Mutations in a minibinder directed at a bacterial SprT-like domain

The target is a bacterial SprT-like domain-containing protein, with the sequence: MKPQVALPKRVRVGGVWYRVVLEEELVGDDGIELLGQHDYGRLVLRLSRATAPELLPFVLLHEVLHACVTVCGADSHQEEQIVAGLSHTLLQVLRENPGLVRYLLSSTKEERSGTSSVRRIDGGSVPAAMSDGEETGGSS

The starting design is a 77-residue minibinder: NPPHEGLSRRRLVELMPVLAPLQRAELATGDVLAVNLEGIMAITAVVYNEARRQGDEATAREARELYDEARRQYDAQ

Predicted structure:
Amino acid sequence: MKPQVALPKRVRVGGVWYRVVLEEELVGDDGIELLGQHDYGRLVLRLSRATAPELLPFVLLHEVLHACVTVCGADSHQEEQIVAGLSHTLLQVLRENPGLVRYLLSSTKEERSGTSSVRRIDGGSVPAAMSDGEETGGSS
Amino acid sequence: NPPHEGLSRRRLVELMPVLAPLQRAELATGDVLAVNLEGIMAITAVVYNEARRQGDEATAREARELYDEARRQYDAQ
């Protein structure tokens, strides 16, 4: 049978590369079998080969979201509940809304490359611009 | 550096109070993509099997109900 889309070998979160590793048996510190694990210390996202292929997207996103929390420094007593709910809901949002995904991945740089004189003459409409300088008339 | 605590089958059972309402609300629309129905079935199958091993009949029953409804919608497509 032809395989589905391949599991990524790496995922970058907040400028940090995590390796994605499938393990024959994934066991936590307490000896309990795991479906997935986020290891910030070693920069690895571990997945168990025992995980059904249909479950892997949820498990992988779950570990990626833990990585997001770690990298941005957000602490919460409810991290597991939040991550579980987001893993389920966000995955469905991405699957149901391809137009949203395309928009979120788009670049304004590409859109501007096609601008022509048809835009007309307008001195007030520009891309985001820097504010005025901070030069003030005050003295020390 | 020790690894962070991971996601276990037992943890998925504990997370059903979070996951089940979300799944129930989606299934109630009756307009769910096949890939999302597969995802619901995958989660609830794991929860069902683990909850039964724990003797947690209430969670096992809830997971079975969600699995069956997702399966019914999936087969209808």

The site combines a helical surface of the target with a strand running from L35 to H38. The binder's N-terminal loop pairs with that strand through the backbone of L7. Its first helix follows the target from E80 past A84 and H88 to Q92, a connecting loop passes target R95 and E96, and its second helix reaches target E54, L55 and F58. All structures and binding effects described here are computed predictions, not experimental measurements. Each variant is made from, and compared with, the working design, meaning the best one up to that point. Mutated positions always belong to the binder.

Variant 1. With V to Y at position 35 in place, the binder appears in the prediction to underperform the working design by a wide margin. V35, early in the second helix, rests against target R95. Tyrosine keeps that contact and adds a hydrogen bond involving the backbone, but the binder moves on the target. The ring may be too bulky for the original placement, and valine stays.

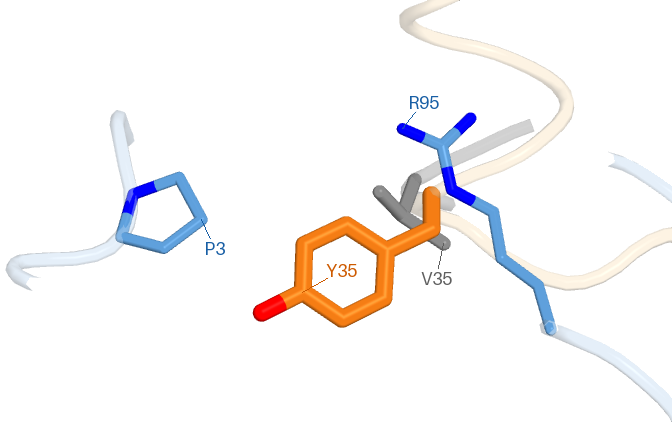
V to Y at binder position 35 beside target P3 and R95, with the old side chain gray, the new one orange and target residues blue. Throughout, dashed lines are the polar contacts of just the one model drawn; the description keeps to bonds found in a majority of the models.

Variant 2. The mutation N to S at position 36 is predicted to leave the binder about as able to bind the target. N36 lies against target R95 and hydrogen-bonds to target E96, whereas the shorter serine only grazes R95. Binder L12 also loses contact with target F58. These interactions seem to add little at this stage, and the working design is unchanged.

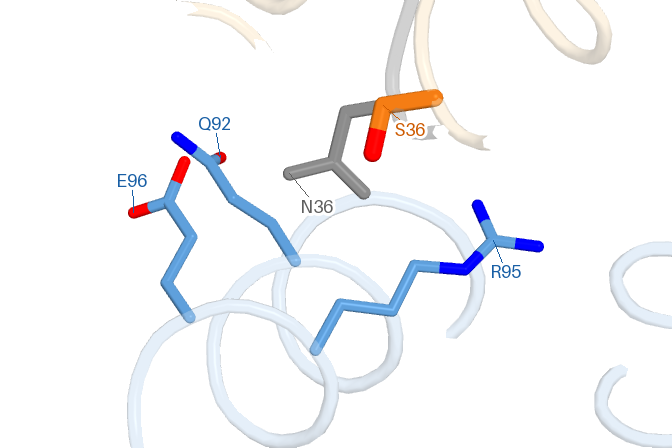
N to S at binder position 36, with target Q92, R95 and E96.

Variant 3. Taken alone, I to M at position 43 is expected to give tighter binding than the working design. Both side chains extend from the second helix to target L55 and F58, so the partners do not change. Methionine is unbranched and more flexible, and may settle more closely against this hydrophobic pair. M43 is carried forward.

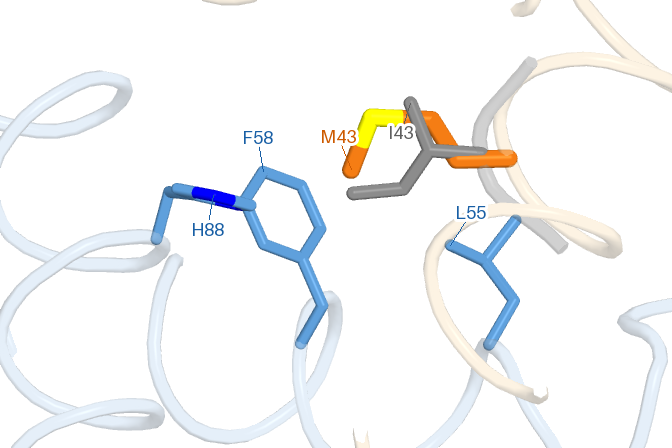
I to M at binder position 43, with target L55, F58 and H88.

Variant 4. For L to V at position 15, the computed strength of binding shrinks. L15, in the first helix, spans target E80, Q81 and A84, while valine reaches only A84. Elsewhere, binder R9 and L22 lose contact with target L35 and T89 respectively, although binder E26 and A34 gain contacts around target H88, Q92 and E96. The shorter side chain probably leaves this stretch underfilled, and leucine is retained.

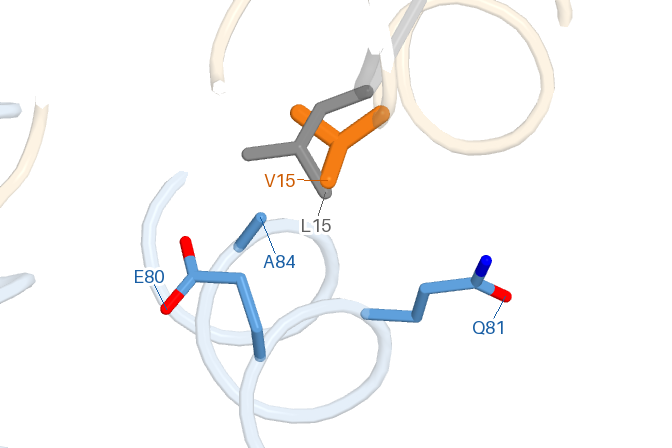
L to V at binder position 15, with target E80, Q81 and A84.

Variant 5. L to Q at position 22, assessed against the target, gives a predicted loss in affinity. L22 sits in the first helix against target G85, H88 and T89. Glutamine still meets G85 and H88 and now hydrogen-bonds to T89, while binder L19 parts from target A84. A polar amide is costly to strip of water, and the new bond may not repay that cost. Leucine stays.

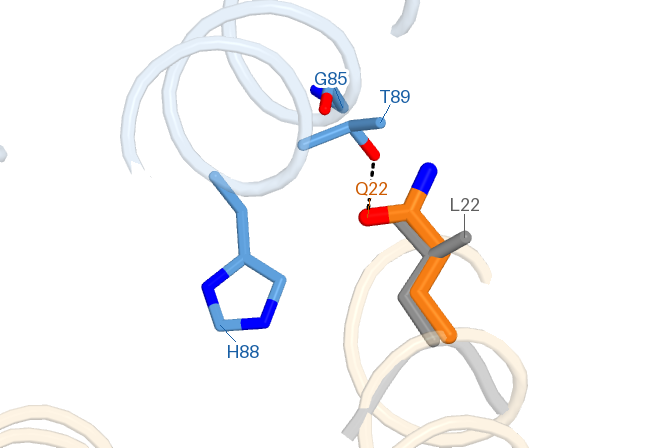
L to Q at binder position 22, with target G85, H88 and T89.

Variant 6. With R to Y at position 9, the modelled binder appears roughly to match the working design. R9, at the start of the first helix, forms a salt bridge with target E33 and leans on target L35. Tyrosine lies against both, and binder L7 gains side contact with L35. The nonpolar contact may offset the lost charge pair. The mutation is not adopted.

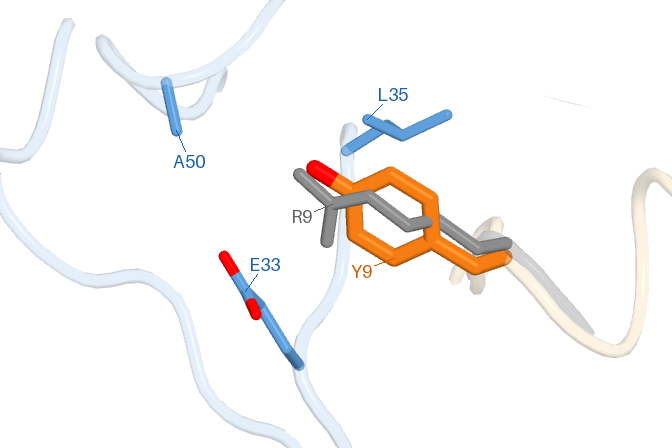
R to Y at binder position 9, with target E33, L35 and A50.

Variant 7. Together, S to K at position 8, L to I at position 15 and N to D at position 36 are predicted to leave the binder far less able to bind. Beforehand, loop residue S8 brushes target I32, E33 and L34, L15 covers target E80, Q81 and A84, and N36 hydrogen-bonds to target R95 and E96. The variant cannot be placed reliably, so its contacts are unknown. Aspartate could repel E96, and isoleucine branches close to the backbone as valine does, but no mutation can be singled out. None is kept.

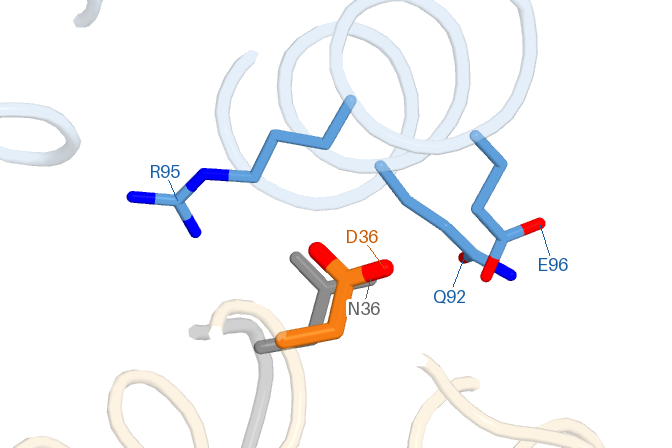
N to D at binder position 36, with target Q92, R95 and E96.

Variant 8. On its own, E to D at position 5 is expected to give about the same binding as the working design. E5, in the N-terminal loop, lies near the similarly negative target E79 and E80. The shorter aspartate is no longer close to them, and its backbone hydrogen-bonds to that of target H38. Both changes look favorable, so the contacts do not explain the level result. E5 remains.

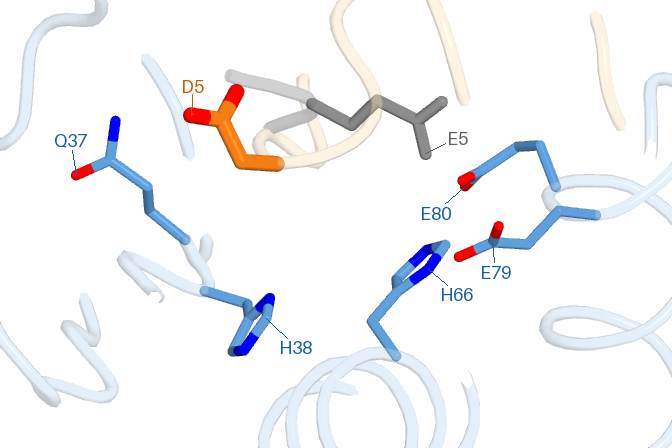
E to D at binder position 5, with target H38, E79 and E80.

Variant 9. For G to Y at position 39, the predicted strength of binding grows. Glycine, in the second helix, has no side chain and scarcely reaches target E54. Tyrosine contacts target L55, F58 and H88 and hydrogen-bonds to H88, while binder H4 gains contact with target H38. The ring probably fills vacant space beside the hydrophobic pair, with its hydroxyl suited to the histidine. Y39 joins the working design.

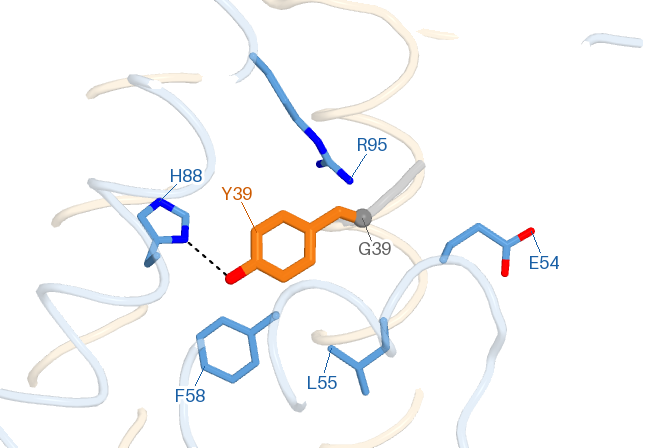
G to Y at binder position 39, with target E54, L55, F58 and H88.

Variant 10. L to F at position 15, E to D at position 26 and Y to W at position 39 jointly give a large computed loss in affinity. F15 keeps target E80 and A84 but trades Q81 for H62. E26 rests on target Q92 near the negative E96, whereas D26 hydrogen-bonds to target H88 and Q92. W39 keeps target F58 and H88 but gives up L55 and the hydrogen bond to H88. Binder L19 leaves target A84, and binder N36 gains a hydrogen bond to target E96. The larger rings may fit poorly, though their effects are not separated, and the set is discarded.

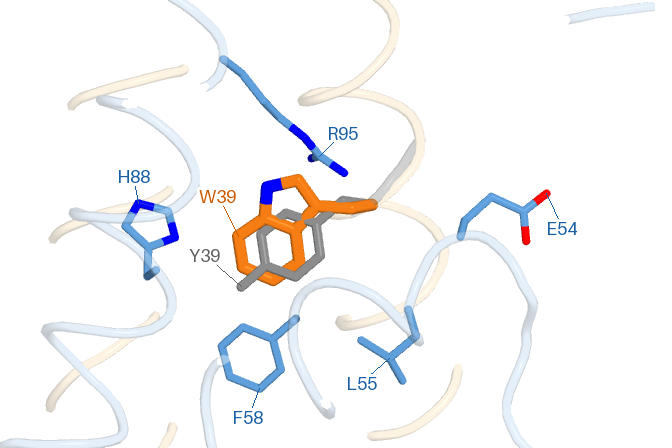
Y to W at binder position 39, with target L55, F58 and H88.

Variant 11. With V to W at position 18, the binder appears in the model to underperform the working design. V18, in the first helix, touches target Q81. Tryptophan does too, and adds a hydrogen bond to the Q81 backbone, while binder H4 loses target H38. The local contacts do not account for the decline, although so large a ring may be hard to accommodate. Valine is retained.

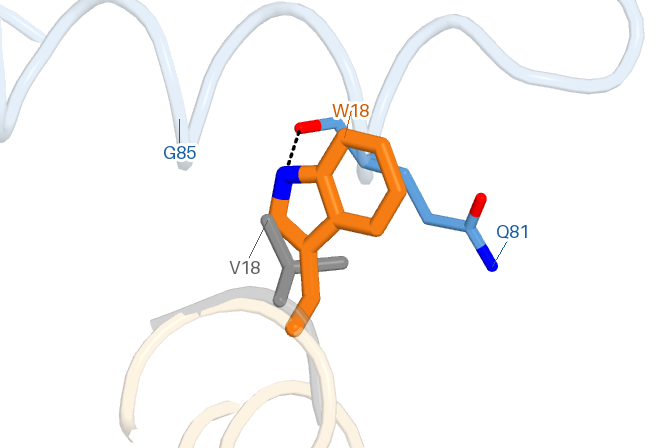
V to W at binder position 18, with target Q81 and G85.

Variant 12. The mutation H to R at position 4 is predicted to leave binding essentially as it was. H4, in the N-terminal loop, lies against target H38 and makes a backbone hydrogen bond with target Q37. Arginine replaces these with a salt bridge to target E79, apparently an even exchange. Histidine stays.

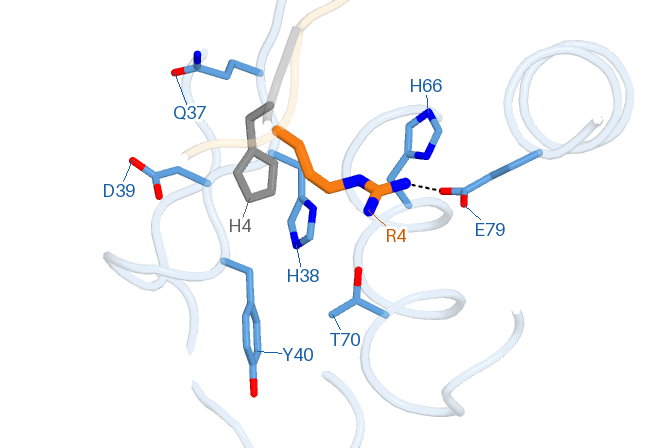
H to R at binder position 4, with target Q37, H38 and E79.

Variant 13. Taken together, L to V at position 19, E to R at position 26 and L to K at position 33 are expected to weaken binding. L19 sits firmly against target A84 and H88, which valine hardly reaches. R26 turns a repulsion from target E96 into a salt bridge. In the connecting loop, L33 lies on target R95 and E96, while K33 keeps E96 and hydrogen-bonds to the R95 backbone. Binder N36 gains contacts with the same pair, and binder L22 loses target T89. Lost nonpolar contact may outweigh the polar gains, but the cause is not isolated. None is carried forward.

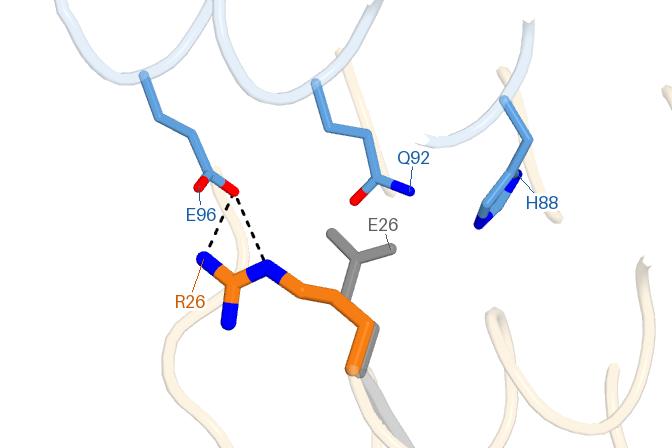
E to R at binder position 26, with target H88, Q92 and E96.

Variant 14. For Q to I at position 23, L to F at position 33 and A to E at position 45 in combination, the computed strength of binding rises. I23, like the glutamine before it, meets target H88, but offers a wholly nonpolar surface. F33 keeps target E96 and loses R95. Position 45, in the second helix, has no persistent target contact in either form. Elsewhere, binder V35 and N36 gain hydrogen bonds to target R95 and E96 respectively, and binder V46 reaches target L55, while binder L22 and E26 lose target T89 and Q92. This variant cannot apportion the credit, and all three mutations are kept.

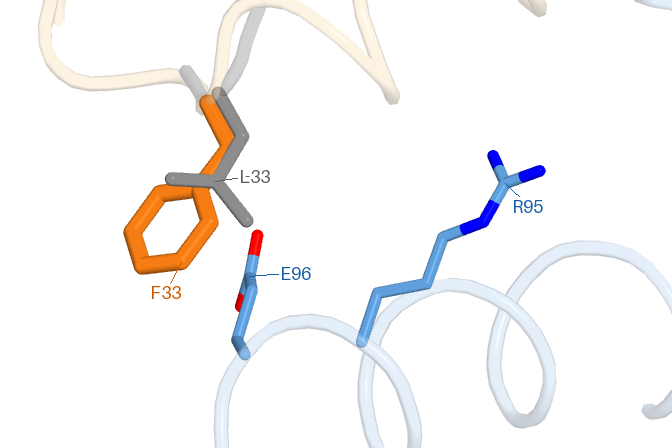
L to F at binder position 33, with target R95 and E96.

Variant 15. F to L at position 33 gives no appreciable change in predicted affinity. Leucine restores contact with target R95 alongside E96, and binder V46 loses target L55. Since this reversal costs little, the preceding gain probably comes from I23, E45 or both. The working design retains F33.

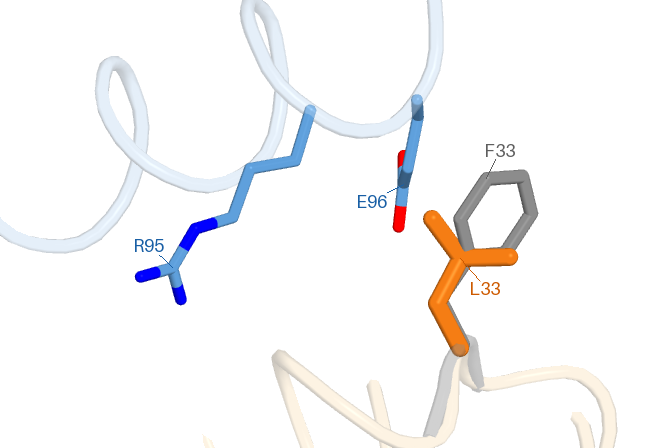
F to L at binder position 33, with target R95 and E96.

Variant 16. With Y to L at position 39, the modelled binder appears to fall short of the working design. Y39 by now contacts target L55, F58, H88 and L91 and hydrogen-bonds to H88, whereas leucine keeps only L55 and F58. Binder L19, L22 and E26 also lose target H88, although L22 gains target G85 and T89, and E26 gains target Q92. Tyrosine thus seems to help organize the interface around H88, and it stays.

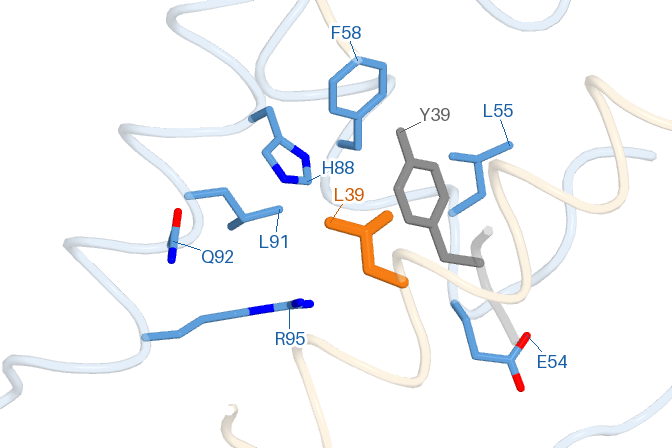
Y to L at binder position 39, with target L55, F58, H88 and L91.

The best design overall is variant 14, which carries I23, F33, Y39, M43 and E45. It is predicted to bind far better than the starting design, with a confidently modelled interface.

Its sequence is: NPPHEGLSRRRLVELMPVLAPLIRAELATGDVFAVNLEYIMAMTEVVYNEARRQGDEATAREARELYDEARRQYDAQ

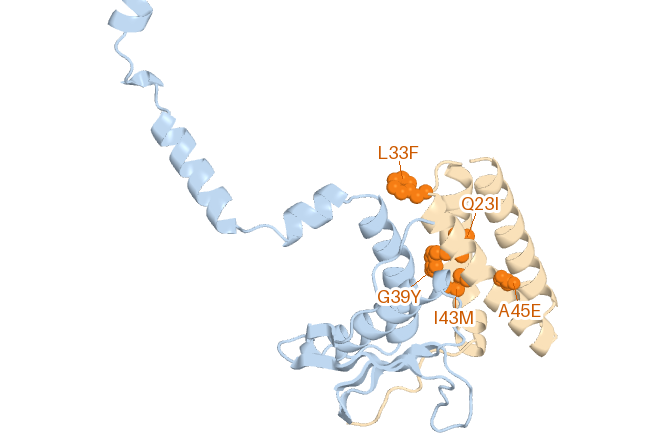
The final complex, with the target pale blue, the binder pale orange and the side chains that differ from the start as orange spheres.

The predictions favor a binder that fills the surface formed by target L55, F58, H88 and L91. At binder position 39 they favor tyrosine, which combines a ring with a hydrogen bond to H88, over glycine or leucine. At position 43 they favor flexible methionine over isoleucine. Along the first helix, they favor leucine at positions 15 and 22, with L19 and I23 completing a nonpolar face against target A84 and H88, although those last two are tested only in combinations. The backbone pairing of binder L7 with the target strand, and the salt bridge from binder R11 to target E80, persist in the final design but are not probed directly.

Binder positions 4, 5, 9, 33 and 36 each tolerate the single substitution tried. The predictions disfavor large aromatic residues in place of valine at positions 18 and 35, a shorter side chain at position 15 and a polar amide at position 22. On this target, an added hydrogen bond or salt bridge is not enough to raise predicted affinity, and the clearest gains come from side chains that fit the surface around L55, F58 and H88.